# Designing a minibinder against a Myxococcia inorganic diphosphatase

The target was inorganic diphosphatase from Myxococcia.

Target sequence: MPNLINLPSHDEDGQLQVVVEAPRGSRAKFKYDVTDQIFKFARPLCLGIAYPYDWGFVPGTREEDGDPLDAMVYHDMSTYPGVIIPSKAIGVVRLTQKEKGEKWERNDRLIVVPSDEKRWDDATALEKRVHQELEQFFVIVVMMTGKKVRIEGWEGPKAAKALIQKAVKNYDRGKK

Starting minibinder: GVEEKKAKARELAAEVRKLVDSSDFSPMRALLNYLESLLAGDDNTAEELENYIDILEQMLEYLKERQ

Structure prediction before any mutation:
Amino acid sequence: MPNLINLPSHDEDGQLQVVVEAPRGSRAKFKYDVTDQIFKFARPLCLGIAYPYDWGFVPGTREEDGDPLDAMVYHDMSTYPGVIIPSKAIGVVRLTQKEKGEKWERNDRLIVVPSDEKRWDDATALEKRVHQELEQFFVIVVMMTGKKVRIEGWEGPKAAKALIQKAVKNYDRGKK
Amino acid sequence: GVEEKKAKARELAAEVRKLVDSSDFSPMRALLNYLESLLAGDDNTAEELENYIDILEQMLEYLKERQ
């Protein structure tokens, strides 16, 4: 059985795949353990905070830090860890973060929708209140791990596609 | 010391409170409420207080930038 992080980034229909790690409404962080190939409880979120949407990763991708691309699935449904959602990318939240004693590094977040969603095609056009809620969620979960964090901005589907293509290329190089 | 760090954390929390919209539920308001509850306790370590100070400073910077 292939490890979930090594699944294709796109299915046979060309749709992006997102593996859910923490579902919408979860008051806890779950983490896919690559070695044991299971989802584990990592930690609770602070009181009053829950994932606003399904959160996960794009398999078959690799960022500069060696991890797969992170993605949030903007939809009203809630799923479960390990569920694969066929998706299309509508944007990216540009984010930098810094561990103590380290340099600032990019750690962007994809914003995607289910592949059959027709209402939304550009994350920069989402309502201001949605932007604020998502930004605040992203910064808080990083701050609580003892890291510094900054939101650099929002970009649309072309930037998201470019980020995905780069991360797929990086994954293919690391495979060899 | 501990007392100085606790006083600083409380001061920062008060500053963040001024910027958090009291009429809206938000992730920043939830985190502030949580940190205030931790600061109300008597048994914070210096390391914990330094972490709270760092978080509160980041919250303040984020909120000021968007006001």

Every structure and every effect on binding described here came from computation, not measurement.

## 1. M28Q and A30P

Both mutations fell in the binder's second helix. M28 had rested against target Q136 and I140, with its backbone hydrogen-bonded to Q136, while A30 lay against target G48 and I49.

Predicted binding was much weaker, and the starting design was kept. The mutant had no reliable pose from which to read contacts. Proline may have distorted the helix, and glutamine may have been too polar a partner for I140.

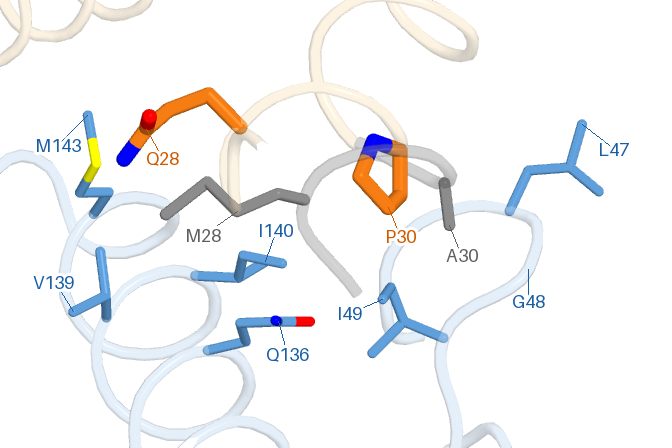
M28Q and A30P near target G48, I49, Q136 and I140, with old side chains in gray, new ones in orange and target residues in blue. Each close-up shows one of several predicted models, with close polar atoms joined by dashes; the description keeps to bonds found in a majority of the models.

## 2. L31W and Q58K

Binder L31, in the second helix, had touched target I140 and M144. Q58, in the third helix, had lain against target M143 and K148 and hydrogen-bonded to the backbone of K147 and V149.

The calculation strongly disfavored this pair, leaving the starting design in place. Again no dependable pose emerged. Tryptophan may have been too bulky for the leucine's site. Lysine cannot both donate and accept hydrogen bonds as glutamine's amide does, and it would bring positive charge near the target's lysines.

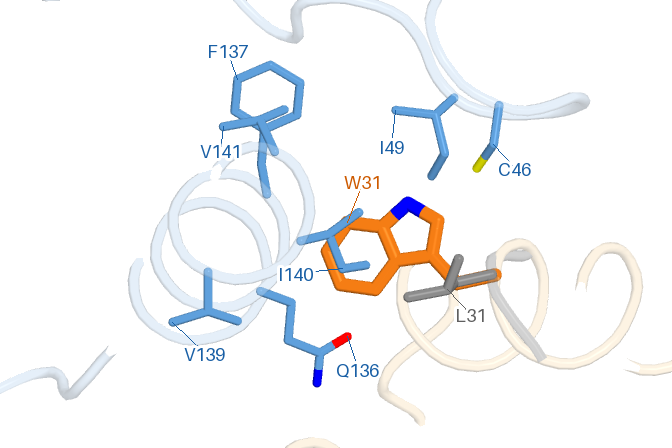
L31W, overlaid on the earlier design's pose, near target C46, I49, F137 and I140.

## 3. P27L and R66K

P27, early in the binder's second helix, had contacted target Q136 and F137. R66, at the end of the third helix, had formed a salt bridge with target E135.

The predicted effect was positive, and this mutant became the best design so far. L27 kept the proline's partners, reached target I49 and made a backbone hydrogen bond to Q136, while K66 preserved the salt bridge. Binder M59 also came against target M143, though A30 lost I49. Leucine was the likelier source of the gain, since it offers more nonpolar surface and the backbone NH that proline lacks, but it was not tested alone.

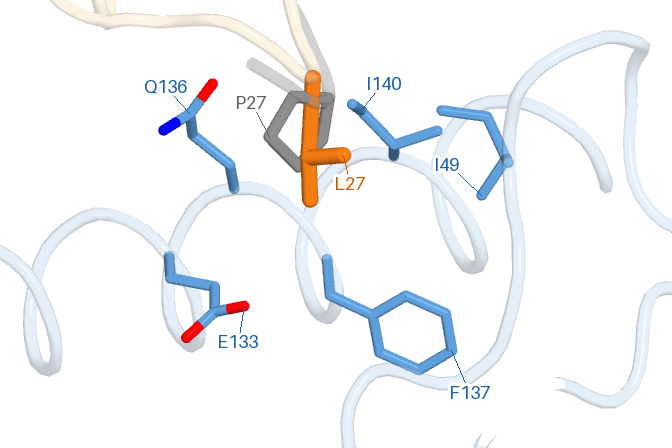
P27L beside target I49, E133, Q136, F137 and I140.

## 4. L27Y and Q58L

Binder L27 had sat against target I49, Q136 and F137, and Q58 had supplied the hydrogen bonds to the backbone of target K147 and V149.

These mutations were predicted to impair binding severely and were dropped. Y27 extended to target E133 and I140, while L58 lay along G146, K147 and K148 without hydrogen bonding. Binder M28 lost its hold on Q136, and M59 left M143. The missing bonds at position 58, and a shift to accommodate the larger ring, probably outweighed the added contacts.

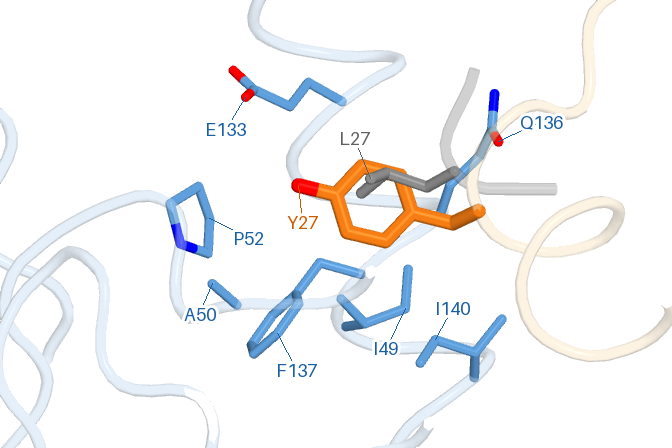
L27Y among target I49, P52, E133, Q136, F137 and I140.

## 5. S26K and M59R

S26, in the binder's second helix, had only grazed target Q136. M59, in the third, had leaned on target M143.

The predicted effect was strongly negative, so neither mutation was retained. With no trustworthy pose, the cause remained uncertain, although arginine would have placed a charge against a nonpolar part of the target.

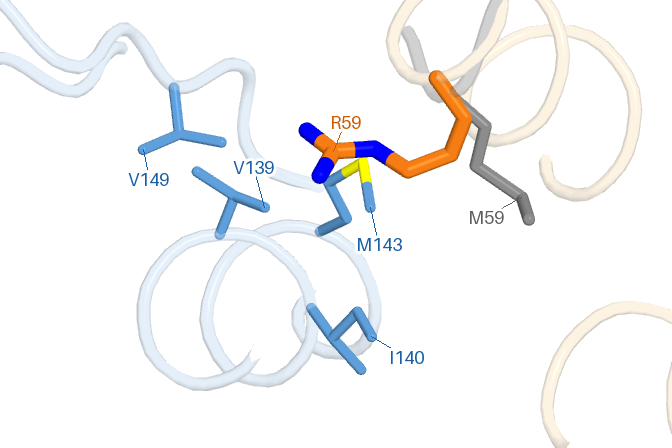
M59R, superimposed on the earlier design's pose, near target V139, I140, M143 and V149.

## 6. D24N and M28I

Binder D24, in the loop before the second helix, had made only marginal contact with target Q136. M28 had covered target Q136 and I140.

This mutant was predicted to diminish binding sharply and was set aside. N24 gained a backbone hydrogen bond to Q136, I28 kept the methionine's contacts, and binder A30 regained target I49. Binder Y62 lost its hydrogen bond to target E135, but these changes hardly explained so large a drop. The rigid, branched isoleucine may have fitted less well than flexible methionine.

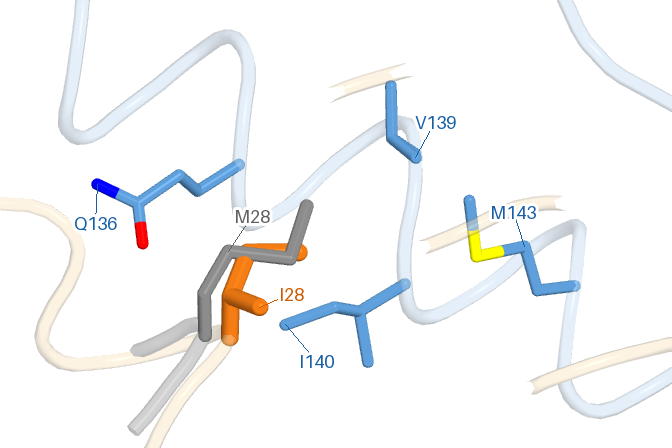
M28I next to target Q136, V139, I140 and M143.

## 7. L27S and K66H

Binder L27 had spanned target I49, Q136 and F137, and K66 had paired with target E135.

Predicted binding was far weaker, and the best design so far stood. S27 touched only Q136, without the backbone hydrogen bond, and H66 scarcely reached E135. Serine was probably too small to cover the nonpolar patch, and histidine too short and too weakly charged to sustain a salt bridge.

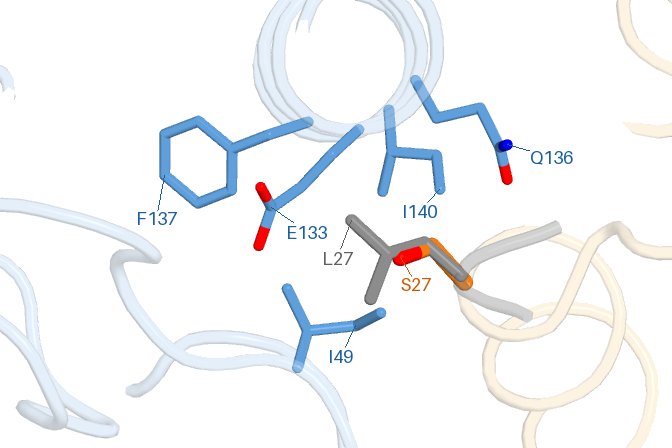
L27S facing target I49, Q136 and F137.

## 8. Y34S and Q58L

Y34, in the binder's second helix, had rested on target loop residues C46 and L47. Q58 had hydrogen-bonded to the target backbone at K147 and V149.

The pair was heavily disfavored by the calculation and went no further. S34 barely reached the loop, and L58 touched target M143 and K148 but formed no hydrogen bonds. Binder L27 lost target I49, and Y62 lost its bond to E135. Both mutants containing Q58L had fared poorly, suggesting that nonpolar contact could not replace the amide, although losing the ring at position 34 may also have mattered.

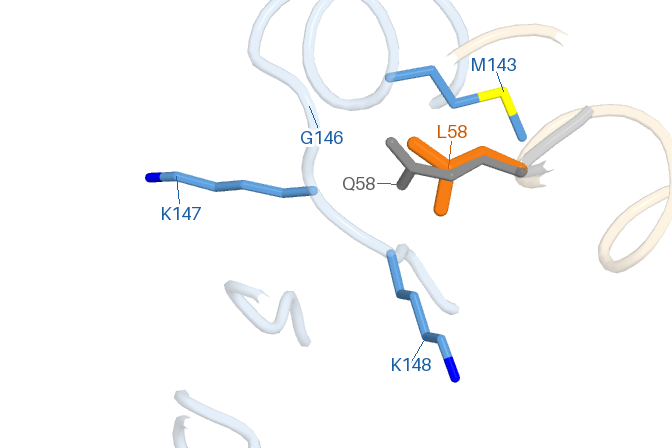
Q58L near target M143, G146, K147 and K148, with the old binder overlaid on the new pose.

## 9. M28I and Y62H

Binder M28 had contacted target Q136 and I140. Y62, in the third helix, had lain against target E135 and hydrogen-bonded to it.

The mutations were predicted to impair binding greatly, and both were discarded. No convincing pose was found. M28I had now appeared in two unfavorable mutants, which cast suspicion on it without clearing the smaller, more polar ring at position 62.

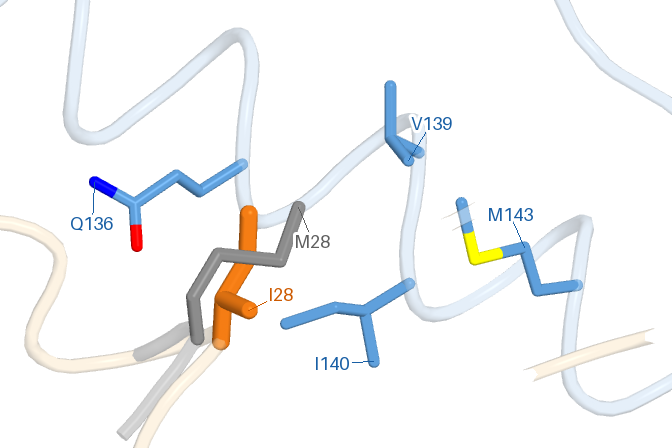
M28I alongside target Q136, V139, I140 and M143.

## 10. Q58F and Y62V

Both positions lay in the binder's third helix, where Q58 had bonded to the backbone of target K147 and V149, and Y62 to target E135.

The predicted effect was large and negative, so the best design so far was unchanged. F58 touched target M143, K148 and V149 without hydrogen bonding, and V62 made no lasting contact. Binder L27 and M28 also lost their backbone bonds to target Q136. Removing both anchors from the third helix may have let the whole binder shift.

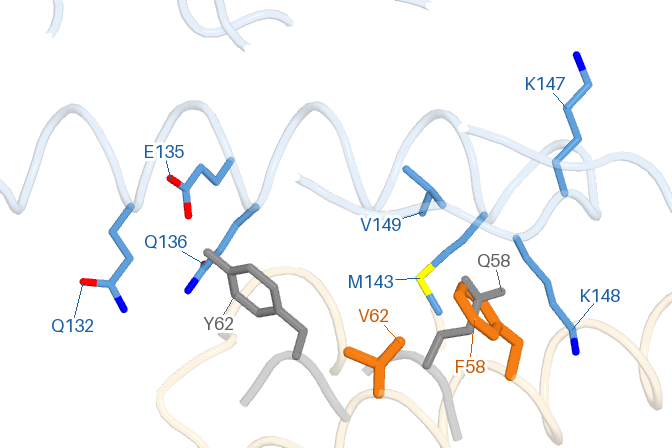
Q58F and Y62V near target E135, Q136, M143, K148 and V149.

## 11. D21A and N51F

Neither binder D21, in a loop, nor N51, in the third helix, had made steady contact with the target.

This mutant was predicted to boost binding and became the best design so far, still carrying L27 and K66. A21 remained out of contact, whereas F51 settled against target M144. The ring plausibly extended the nonpolar interface without disturbing existing bonds, though an indirect contribution from D21A could not be excluded.

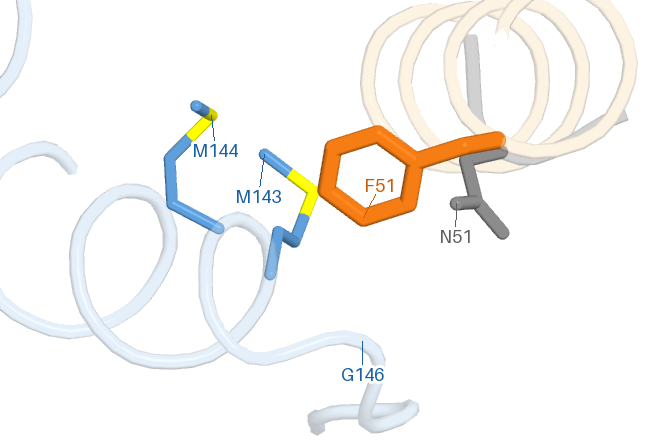
N51F beside target M143, M144 and G146.

## 12. L27F and M59L

In the best design so far, binder L27 had touched target I49, E133, Q136 and F137, and M59 had touched target M143.

Predicted binding was considerably weaker, and the mutations were not adopted. F27 kept the leucine's contacts and added target P52, L59 stayed on M143, and binder Y62 lost contact with Q136. The contacts alone did not account for the size of the loss. Together with the L27Y mutant, the result hinted that an aromatic ring was too large here, though neither ring was tested alone.

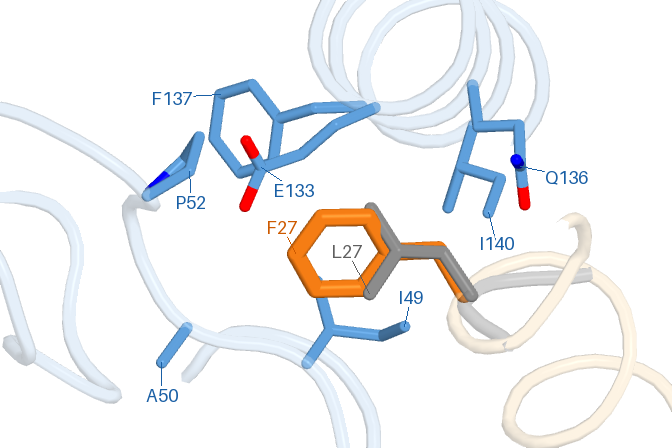
L27F among target I49, P52, E133, Q136 and F137.

## 13. M28W and Y62H

Binder M28 had lain against target Q136 and I140. Y62 had covered target E135, Q136 and V139, with a hydrogen bond to E135.

The calculation disfavored this mutant by a wide margin, and it was abandoned. W28 spread onto target V139 and M143. H62 kept V139 and bonded to the backbone of target V149, but left E135 and Q136, while binder Q58 lost its own bond to V149. Histidine may have competed with Q58, or the bulky tryptophan may have displaced the neighboring helix.

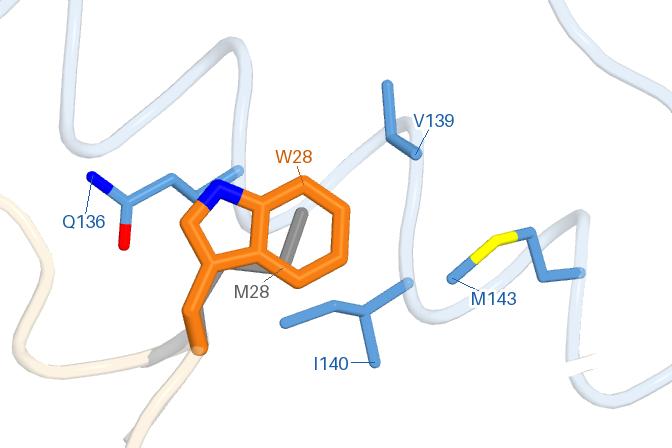
M28W against target Q136, V139, I140 and M143.

## 14. Y62F and K66R

Binder Y62 had contacted target E135, Q136 and V139, and both it and K66 had made polar bonds to E135.

The pair was predicted to improve binding and was carried forward. F62 kept the tyrosine's packing without the hydrogen bond, and R66, a return to the starting residue, maintained the salt bridge. The hydroxyl thus appeared dispensable, whereas the histidine and valine mutants suggested that the six-membered ring mattered. Either mutation could have produced the gain.

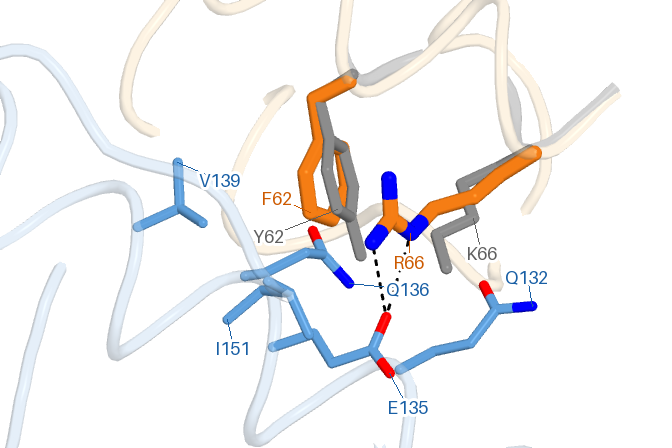
Y62F and K66R near target Q132, E135, Q136, V139 and I151.

## 15. F25G and Q58Y

Binder loop residue F25 had touched target Q136. Q58 had lain against target M143 and K148 while bonding to the backbone of K147 and V149.

The predicted effect was strongly negative, and the best design so far was retained. The mutant yielded no credible pose. Glycine may have loosened the loop, and tyrosine, like the other replacements for Q58, probably could not reproduce the amide's hydrogen bonds.

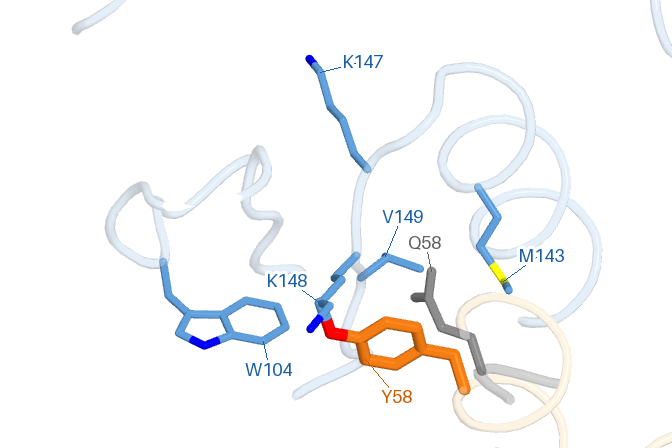
Q58Y near target W104, M143, K147, K148 and V149.

## What the predictions favor for this target

The best design overall was mutant 14, which differed from the start by D21A, P27L, N51F and Y62F. Its predicted binding was much stronger than the starting design's, and its interface was modelled with confidence.

Final sequence: GVEEKKAKARELAAEVRKLVASSDFSLMRALLNYLESLLAGDDNTAEELEFYIDILEQMLEFLKERQ

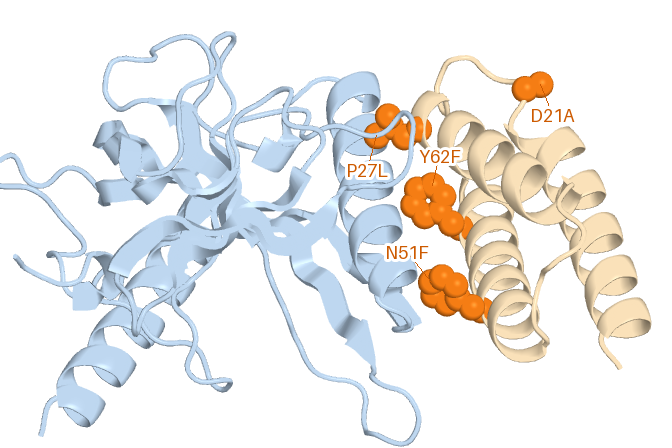
The final complex, with the target in pale blue, the binder in pale orange and side chains that differ from the start as orange spheres.

The predictions favored nonpolar coverage of the target helix running through Q136 to M144. Binder L27 met F137 and nearby I49, M28 and L31 met I140, I55 and M59 met M143, F51 met M144, and F62 met V139. Binder A30 and Y34 covered the target loop from C46 to G48.

The favored polar anchors were binder backbone hydrogen bonds to target Q136 from positions 24, 27 and 28, and a glutamine at position 58 bonding to the backbone of target K147 and V149. Salt bridges joined binder D54 to target K148, and a long basic residue at position 66 to target E135.

Mutations always came in pairs, so lessons about single positions remain inferences. The predictions argued against replacing binder Q58, M28 or M59, putting serine or an aromatic ring at position 27, shrinking the rings at 34 or 62, or introducing proline at 30 or tryptophan at 31. Larger side chains at already occupied sites often added contacts in mutants with weaker predicted binding, whereas the mutant that brought unused position 51 into the interface was favored.